# A minibinder against Anoxynatronum thioredoxin

The target is thioredoxin from Anoxynatronum: MSLTEIHTMESLETVLQTEKRVLLYIGDADCAVCRSTKPRIQTMMKSYPLWAGVEASAQKTPDIAGQYLVFSIPAVLMFVEGKEIFRSARFLDFQQIQQVFQRQMMQEE

The starting binder is: NDEEKQKEITELIARLIKYDDFFRENIPGYQGPDESYFLELKGATKEEQIEIFKKQLEIDEALYEKVLQ

Predicted complex (target, then binder):
């Protein structure tokens, strides 16, 4: 599953207002760790189609990193109904990310 | 004003990200600031956040100079 590229804070705010479940991946092209972690996030999200996936560049859109206090990359922020419920940065905790997906899937009732 | 403080925060964060990425690539075992650092920031005013980031940048700048030797 590809992540939709976000290029402005306004676009991110719109996604957070219109999508119930959002995963935001923040990284950069010259980040070696980002090259391995982004595909892993994309693969995980194939199992959770109710989640919208977006990505932003910390270099190209620094106001997003600044607004959310993201000072290391790669970073994953997860939102439900516009509210941040989880984040992982620098050394992504894929087990906890998976657990967030699973818990929110159980809230589907 | 808050807009100017947020702009300063954004600029400080951009510098911190670049140092963090450089250290991960060039210092074996680099851990960086942990999650308790984020919790401190989340509860802080913008003035306090600026000071916290400036202190971390001083640490990072000193470490960068050491690595370049």
């Amino acid at each position: 599953m590809s992540l939709t590229e976000i290029h402005t804070m306004e676009s991110l705010e719109t996604v957070l207002q219109t999508e119930k479940r959002v995963l935001l991946y923040i990284g950069d092209a010259d980040c070696a760790v980002c090259r391995s972690t982004k595909p892993r996030i994309q693969t995980m999200m194939k199992s959770y189609p109710l989640w919208a996936g977006v990505e932003a560049s910390a270099q190209k859109t620094p106001d997003i990193a600044g607004q959310y206090l993201v000072f290391s990359i790669p970073a994953v922020l997860m939102f439900v109904e516009g509210k941040e419920i989880f984040r992982s940065a620098r050394f992504l905790d894929f087990q906890q990310i998976q657990q967030v997906f699973q818990r929110q899937m159980m809230q589907e009732e | 004003n808050d807009e100017e403080k947020q702009k300063e925060i954004t600029e400080l964060i951009a510098r911190l990200i670049k140092y963090d990425d450089f250290f991960r690539e060039n210092i074996p075992g680099y851990q960086g600031p942990d999650e308790s650092y984020f919790l401190e920031l989340k509860g802080a005013t913008k003035e306090e956040q600026i000071e916290i980031f400036k202190k971390q940048l001083e640490i990072d700048e000193a470490l960068y100079e050491k690595v370049l030797q």

All structures and outcomes here are computed predictions, and none has been confirmed by experiment.

## The first helix and the loop after it

The starting design is the initial reference for comparison. In its first helix, Thr10 rests against the target's Pro62. Does T10Y strengthen the binder's hold on the target?

No, predicted binding gets much weaker. The tyrosine reaches the target's Pro62, Asp63 and Gly66, but the binder's Gln6 loses its hydrogen bond to the Gly66 backbone. Binder residues Leu16 and Phe53 also lose contact with target residues Phe71 and Leu69, respectively. The bulky ring may push the helix out of position.

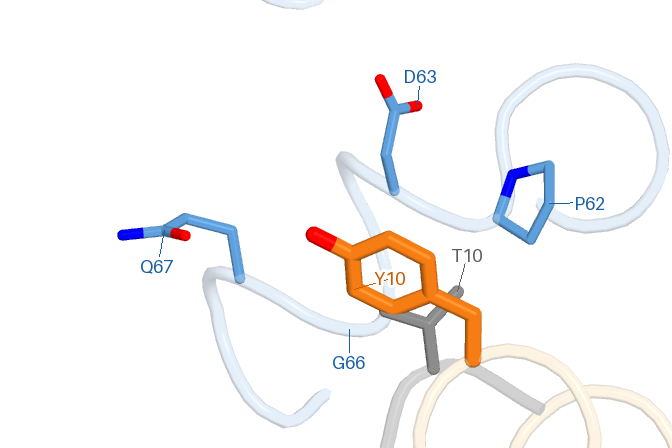
T10Y is shown with target residues Pro62, Asp63, Gly66 and Gln67, with the old side chain in gray, the new one in orange and the target in blue. Only one of the repeated predictions is pictured each time, with dashes for its possible hydrogen bonds; the text follows the consensus of the predictions, so the two can differ.

Farther along that helix, Asp20 lies against the target's Ser72 and Arg90 and forms a salt bridge with the arginine. Does D20L leave binding intact?

No, it severely impairs modelled binding. Leucine touches the same residues but cannot pair with a positive charge, and no new contact appears. Losing the salt bridge with nothing in return is the likely cost.

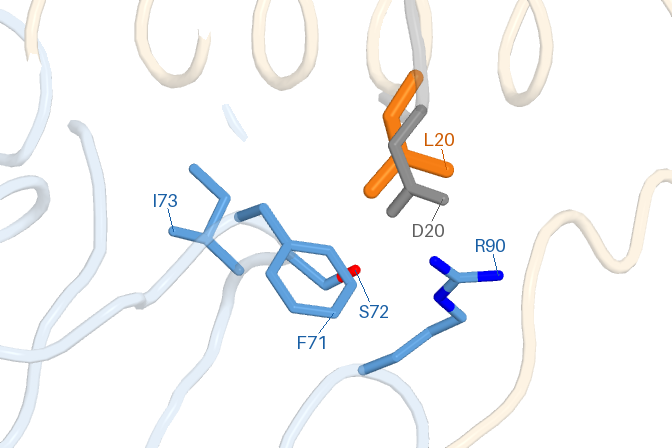
D20L is shown with target residues Phe71, Ser72, Ile73 and Arg90.

In the binder's loop, Pro33 hydrogen-bonds through its backbone to the target's Arg90. If the budget covers only variants that improve binding, does P33E qualify?

It doesn't; predicted binding is about level. Glutamate keeps the hydrogen bond, although the binder's Leu16 slips off the target's Phe71. A bond made by the backbone probably leaves some freedom in the choice of side chain.

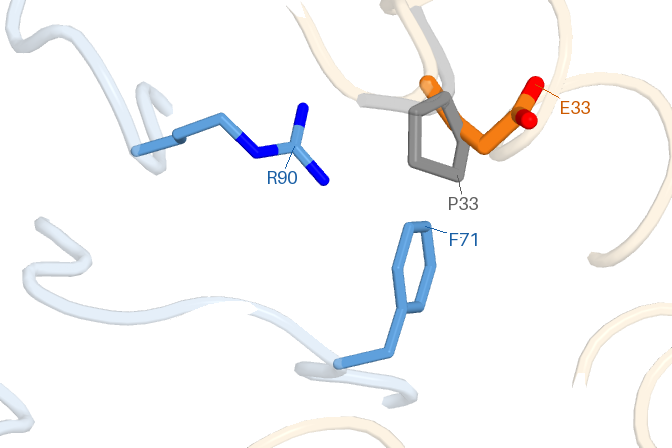
P33E is shown with target residues Phe71 and Arg90.

## Around the target's Leu69, Arg87 and Arg90

Gln49, in the binder's third helix, sits against the target's Leu69. Does Q49K tighten the binder's grip?

No, computed binding gets weaker. Lysine still touches Leu69, and the binder's Asp20 gains a hydrogen bond to the target's Ser72, so the contacts do not explain the decline.

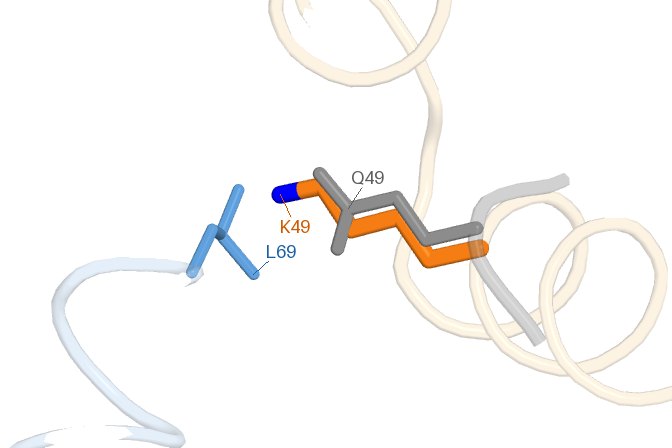
Q49K is shown beside the target's Leu69.

The next change returns to the binder's Asp20, with its contact to the target's Ser72 and its salt bridge to Arg90. Does binding survive D20F?

Yes, predicted binding is essentially untouched. Phenylalanine meets both residues without a salt bridge. Meanwhile the binder's Gln31 gains contact with the target's Phe91, and the backbone of the binder's Gly32 bonds to Arg90. These additions, perhaps helped by a flat ring against the arginine, may supply the compensation that leucine lacks. With no clear gain, the reference keeps Asp20.

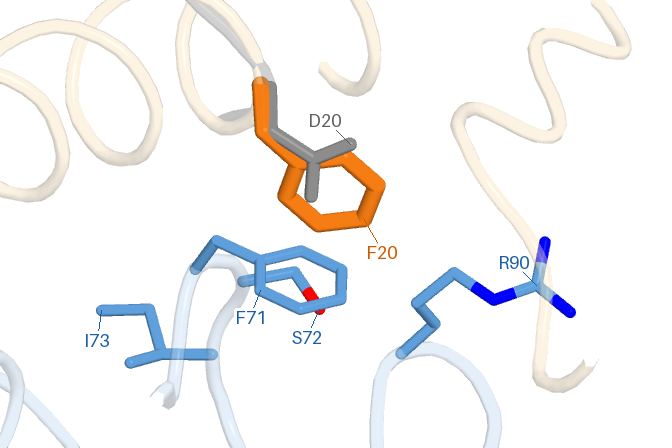
D20F is shown with target residues Phe71, Ser72, Ile73 and Arg90.

In the binder's second helix, Phe38 leans on the target's Phe71 and Arg87. With room only for improvements, does F38Y earn a place?

It does; predicted binding goes up. Tyrosine keeps both contacts, reaches the target's Leu69 and hydrogen-bonds to Arg87. Its hydroxyl probably adds a polar anchor while the ring preserves the fit. This variant becomes the reference.

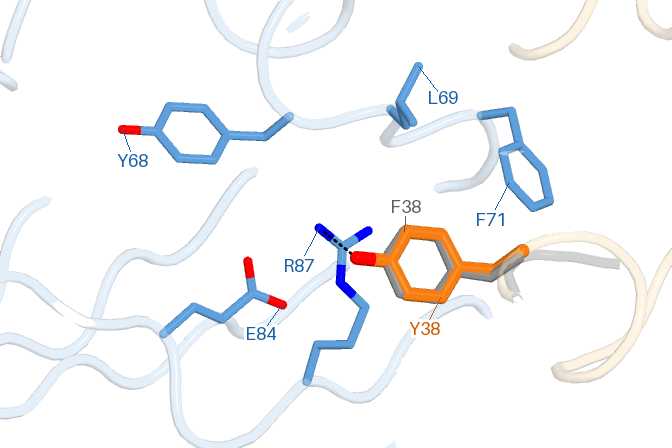
F38Y is shown with target residues Tyr68, Leu69, Phe71, Glu84 and Arg87.

Tyr30, in the binder's loop, only grazes the target's Arg90 and Phe91. Does Y30R strengthen the interaction?

No, modelled binding weakens. The new residue's backbone bonds to Arg90, but the binder's Pro33 loses its own bond there, and two positive charges now sit close together. The target's Phe71 trades the binder's Tyr38 for Ile13 and Pro33, while the binder's Gln6 meets the target's Gln67. Charge repulsion plausibly outweighs the new contacts.

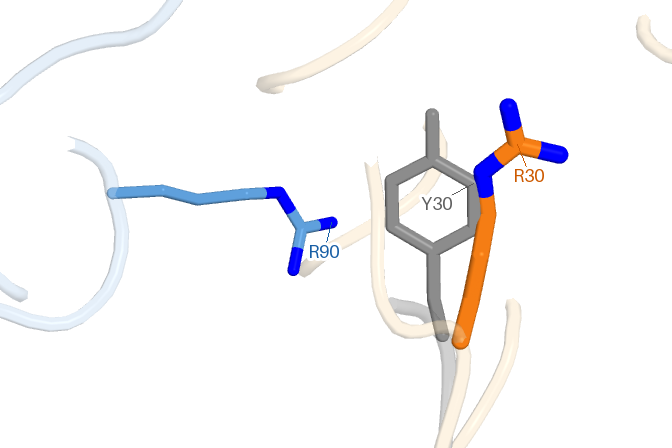
Y30R is shown beside the target's Arg90.

## The target's stretch from Gly66 to Ile73

The binder's Tyr37, in the second helix, presses against the target's Phe71. Does Y37L leave binding intact?

Yes, computed binding hardly moves. Leucine keeps the contact, and the binder's Ile13 and Phe53 also settle against Phe71. A nonpolar side chain seems sufficient here even without a ring, though Tyr37 stays in the reference.

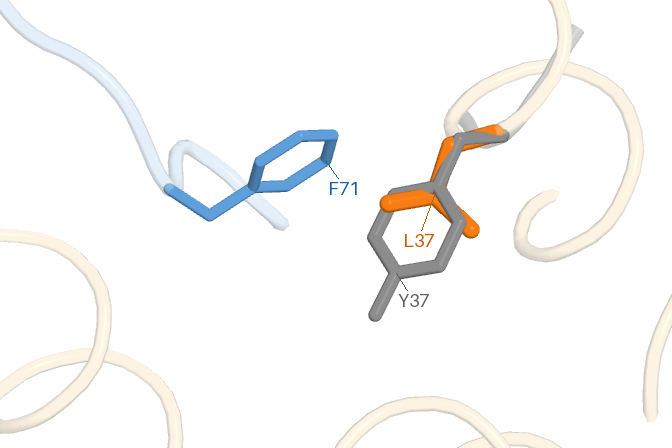
Y37L is shown beside the target's Phe71.

Ile17, in the binder's first helix, nestles against the target's Phe71 and Ile73. Does I17S qualify for a budget reserved for better binders?

It doesn't; predicted binding drops sharply. The variant cannot be placed reliably on the target, so its contacts are unknown. Small, polar serine is probably a poor partner for these two hydrophobic residues.

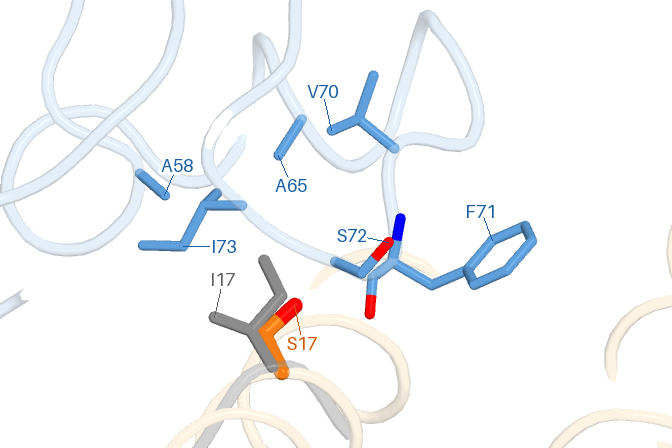
I17S is overlaid on the reference's pose, with target residues Ala58, Ala65, Val70, Phe71, Ser72 and Ile73.

Near the start of the same helix, Gln6 hydrogen-bonds to the backbone of the target's Gly66. Does Q6R give the binder a firmer hold?

No, binding is predicted to weaken. Arginine loses that bond and merely brushes the target's Gln67. Although it can donate hydrogen bonds, its length and geometry seem less suited to this spot than glutamine's.

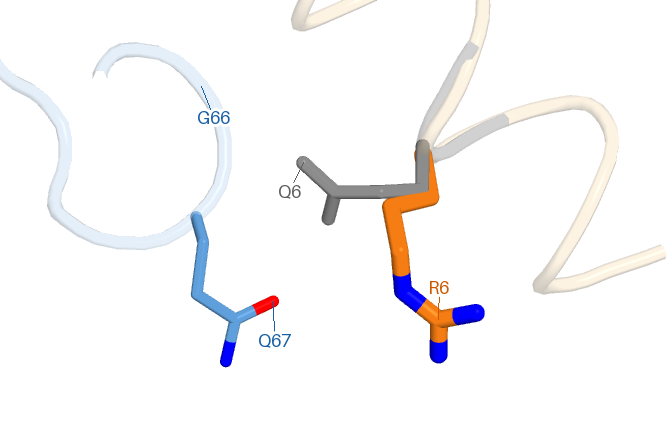
Q6R is shown with target residues Gly66 and Gln67.

Phe53, in the binder's third helix, touches the target's Leu69 in the reference. Does binding hold up under F53L?

Yes, and predicted binding improves. Leucine makes no lasting contact with the target, and the binder's Gln49 also leaves Leu69, while the binder's Pro33 comes to rest on the target's Phe71. The benefit may be indirect, with a smaller side chain letting the binder seat differently. The reference now carries both F38Y and F53L.

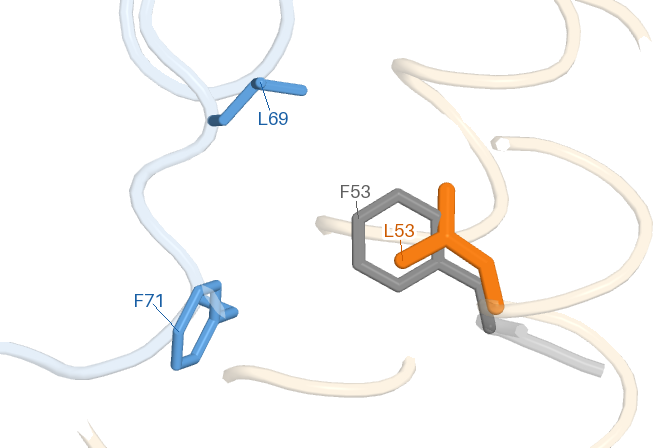
F53L is shown with target residues Leu69 and Phe71.

The binder's loop residue Asp34 makes only glancing contact with the target's Phe71. If only gains are worth paying for, does D34H make the cut?

It doesn't; modelled binding goes down. Histidine finds no stable partner on the target, and the binder's Gln49 returns to the target's Leu69. These contacts offer no clear cause, though aspartate may help shape the loop leading into the second helix.

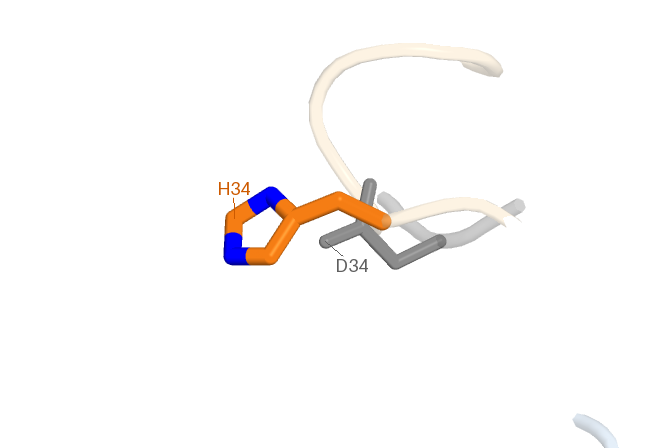
D34H is shown with no target residue near enough to draw.

Another change concerns the binder's Ile17, the neighbor of the target's Phe71 and Ile73. Does I17L strengthen binding?

No, computed binding gets weaker. Leucine keeps Phe71 but touches the target's Ser72 instead of Ile73, and the binder's Arg24 loses contact with the target's Phe91. Leucine and isoleucine are similarly hydrophobic isomers, so the position of the branch probably matters.

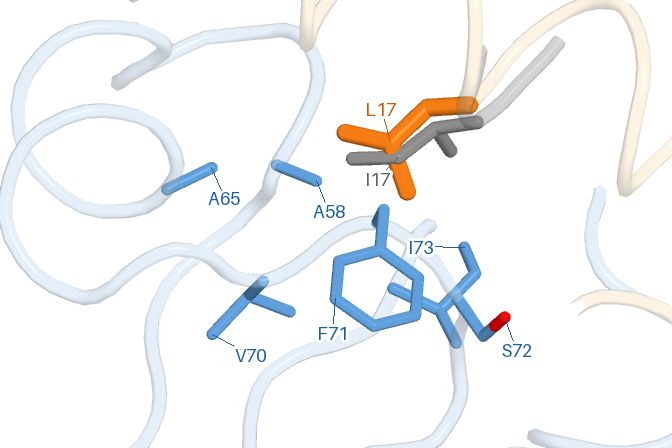
I17L is shown with target residues Ala58, Ala65, Val70, Phe71, Ser72 and Ile73.

## The binder's third helix and loop

Glu47, in the binder's third helix, has no persistent contact with the target. Does E47A preserve binding?

Yes, predicted binding is essentially unchanged. Alanine makes no lasting contact either, which suggests that this position contributes little to the interface. The reference keeps Glu47.

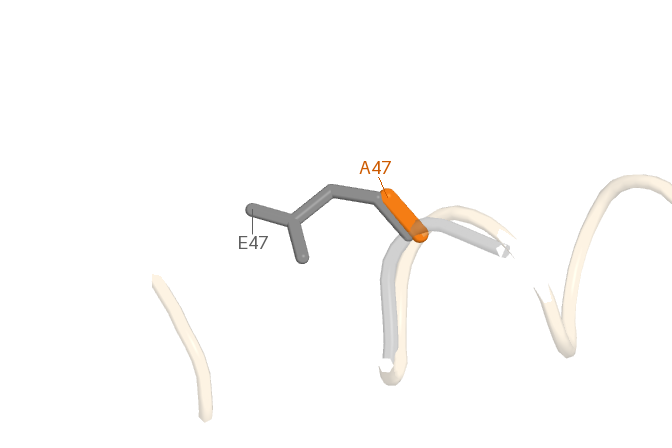
E47A is shown with no target residue close enough to appear.

Gln31, in the binder's loop, uses its backbone to hydrogen-bond to the target's Arg90. On a budget for improvements alone, does Q31T qualify?

It doesn't; modelled binding is flat, and Gln31 stays. Threonine makes the same bond. As at binder position 33, the placement of the backbone appears to count for more than the side chain.

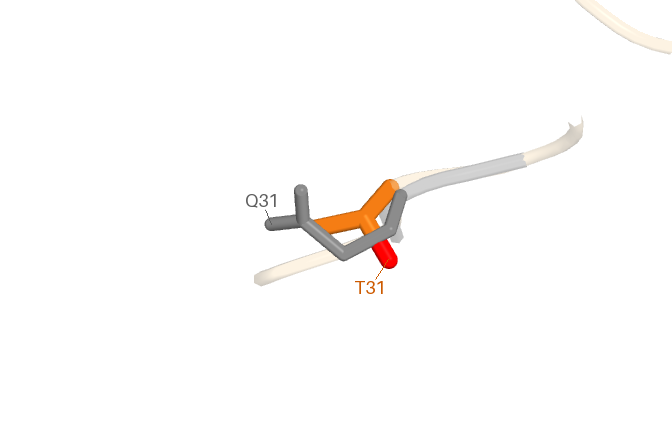
Q31T is shown without target residues, none being near enough to draw.

## Side chains flanking the target's Phe71

The binder's Tyr38 contacts the target's Leu69, Phe71 and Arg87, with a hydrogen bond to the last. Does Y38I strengthen the hold on the target?

No, predicted binding becomes far weaker. Of those partners, isoleucine keeps only Phe71, which the binder's Ile13 now also touches. The binder's Lys42 gains a salt bridge with the target's Glu84 but approaches the positive Arg87, and the binder's Arg24 leaves the target's Phe91. The short, branched side chain probably cannot span the surface that tyrosine covers.

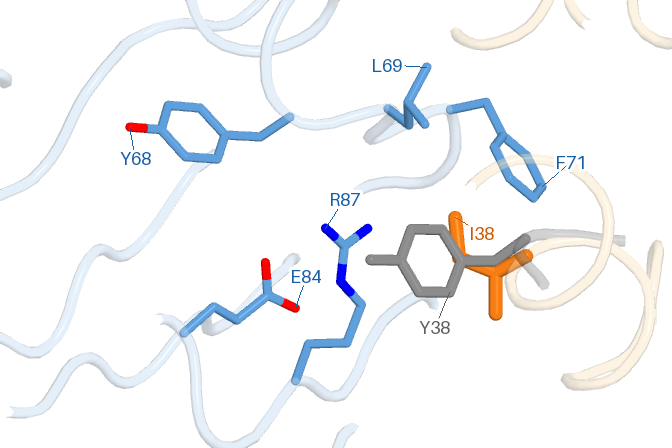
Y38I is shown with target residues Tyr68, Leu69, Phe71, Glu84 and Arg87.

Y38M puts a flexible chain in place of that same ring, which spans the target's Leu69, Phe71 and Arg87. Does it leave binding intact?

No, it greatly impairs computed binding. Methionine reaches Leu69 and Phe71 but neither touches nor bonds to Arg87. Elsewhere in the binder, Ile13 replaces Leu16 against Phe71 and Gln49 regains Leu69. Both nonaromatic replacements lose Arg87, suggesting that the ring provides the reach and the hydroxyl adds to the grip.

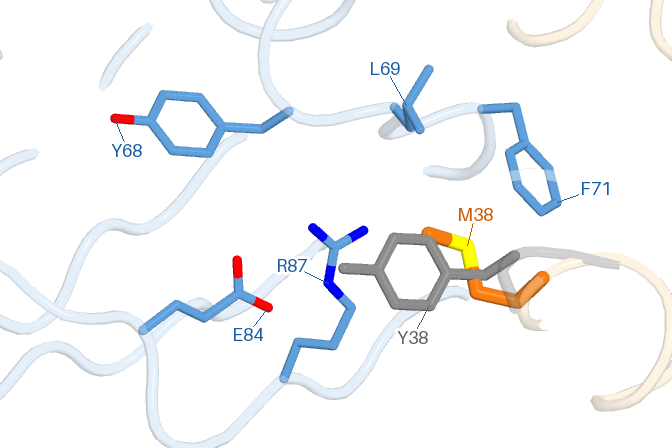
Y38M is shown with target residues Tyr68, Leu69, Phe71, Glu84 and Arg87.

I17A trims the binder's Ile17, which sits against the target's Phe71 and Ile73, to a methyl side chain. Does it qualify when only stronger binders are funded?

It doesn't; predicted binding goes down. Alanine keeps Phe71, joined by the binder's Ile13, but loses Ile73. Together with the serine and leucine variants, this suggests that the site needs a nonpolar side chain shaped to reach both target residues.

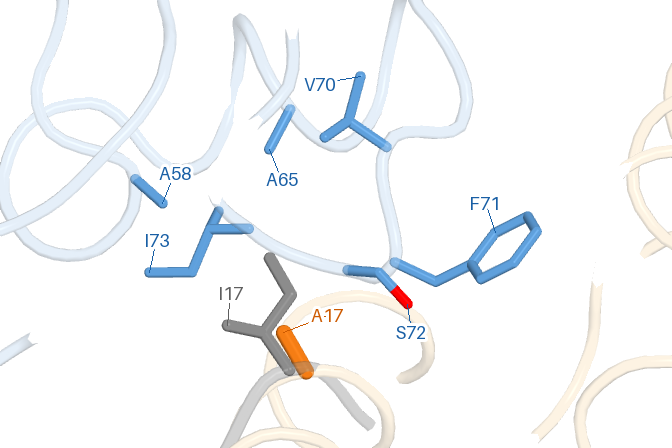
I17A is shown with target residues Ala58, Ala65, Val70, Phe71, Ser72 and Ile73.

## The whole interface

The best design overall carries F38Y and F53L. Its interface is modelled with confidence, and it is predicted to bind far better than the starting design.

Its sequence is: NDEEKQKEITELIARLIKYDDFFRENIPGYQGPDESYYLELKGATKEEQIEILKKQLEIDEALYEKVLQ

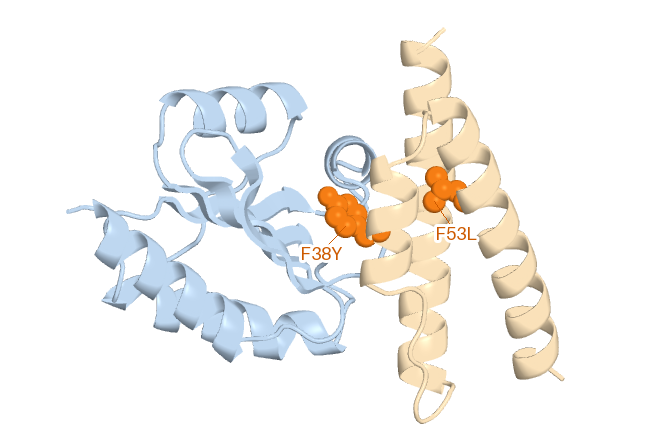
The final complex shows the target in pale blue and the binder in pale orange, with the changed side chains, Tyr38 and Leu53, as orange spheres.

The predictions favor a binder that surrounds the target's Phe71 with hydrophobic side chains, here Leu16, Ile17, Pro33, Tyr37, Tyr38 and Leu41. Among the residues tried, binder position 17 does best with isoleucine, which also reaches the target's Ile73, and position 38 with tyrosine, which also bonds to the target's Arg87. Position 37 accepts leucine, and position 53 prefers it to phenylalanine.

Around that patch, the predictions favor Gln6 in the binder for bonding to the target's Gly66 backbone, and a loop whose backbone at positions 31 and 33 engages the target's Arg90. Binder position 20 can face that arginine with either aspartate or phenylalanine.

In the binder, they argue most strongly against bulky tyrosine at 10, polar serine at 17, leucine at 20 and loss of the ring at 38. They also disfavor leucine or alanine at 17, histidine at 34, and the positive side chains tried at 6, 30 and 49.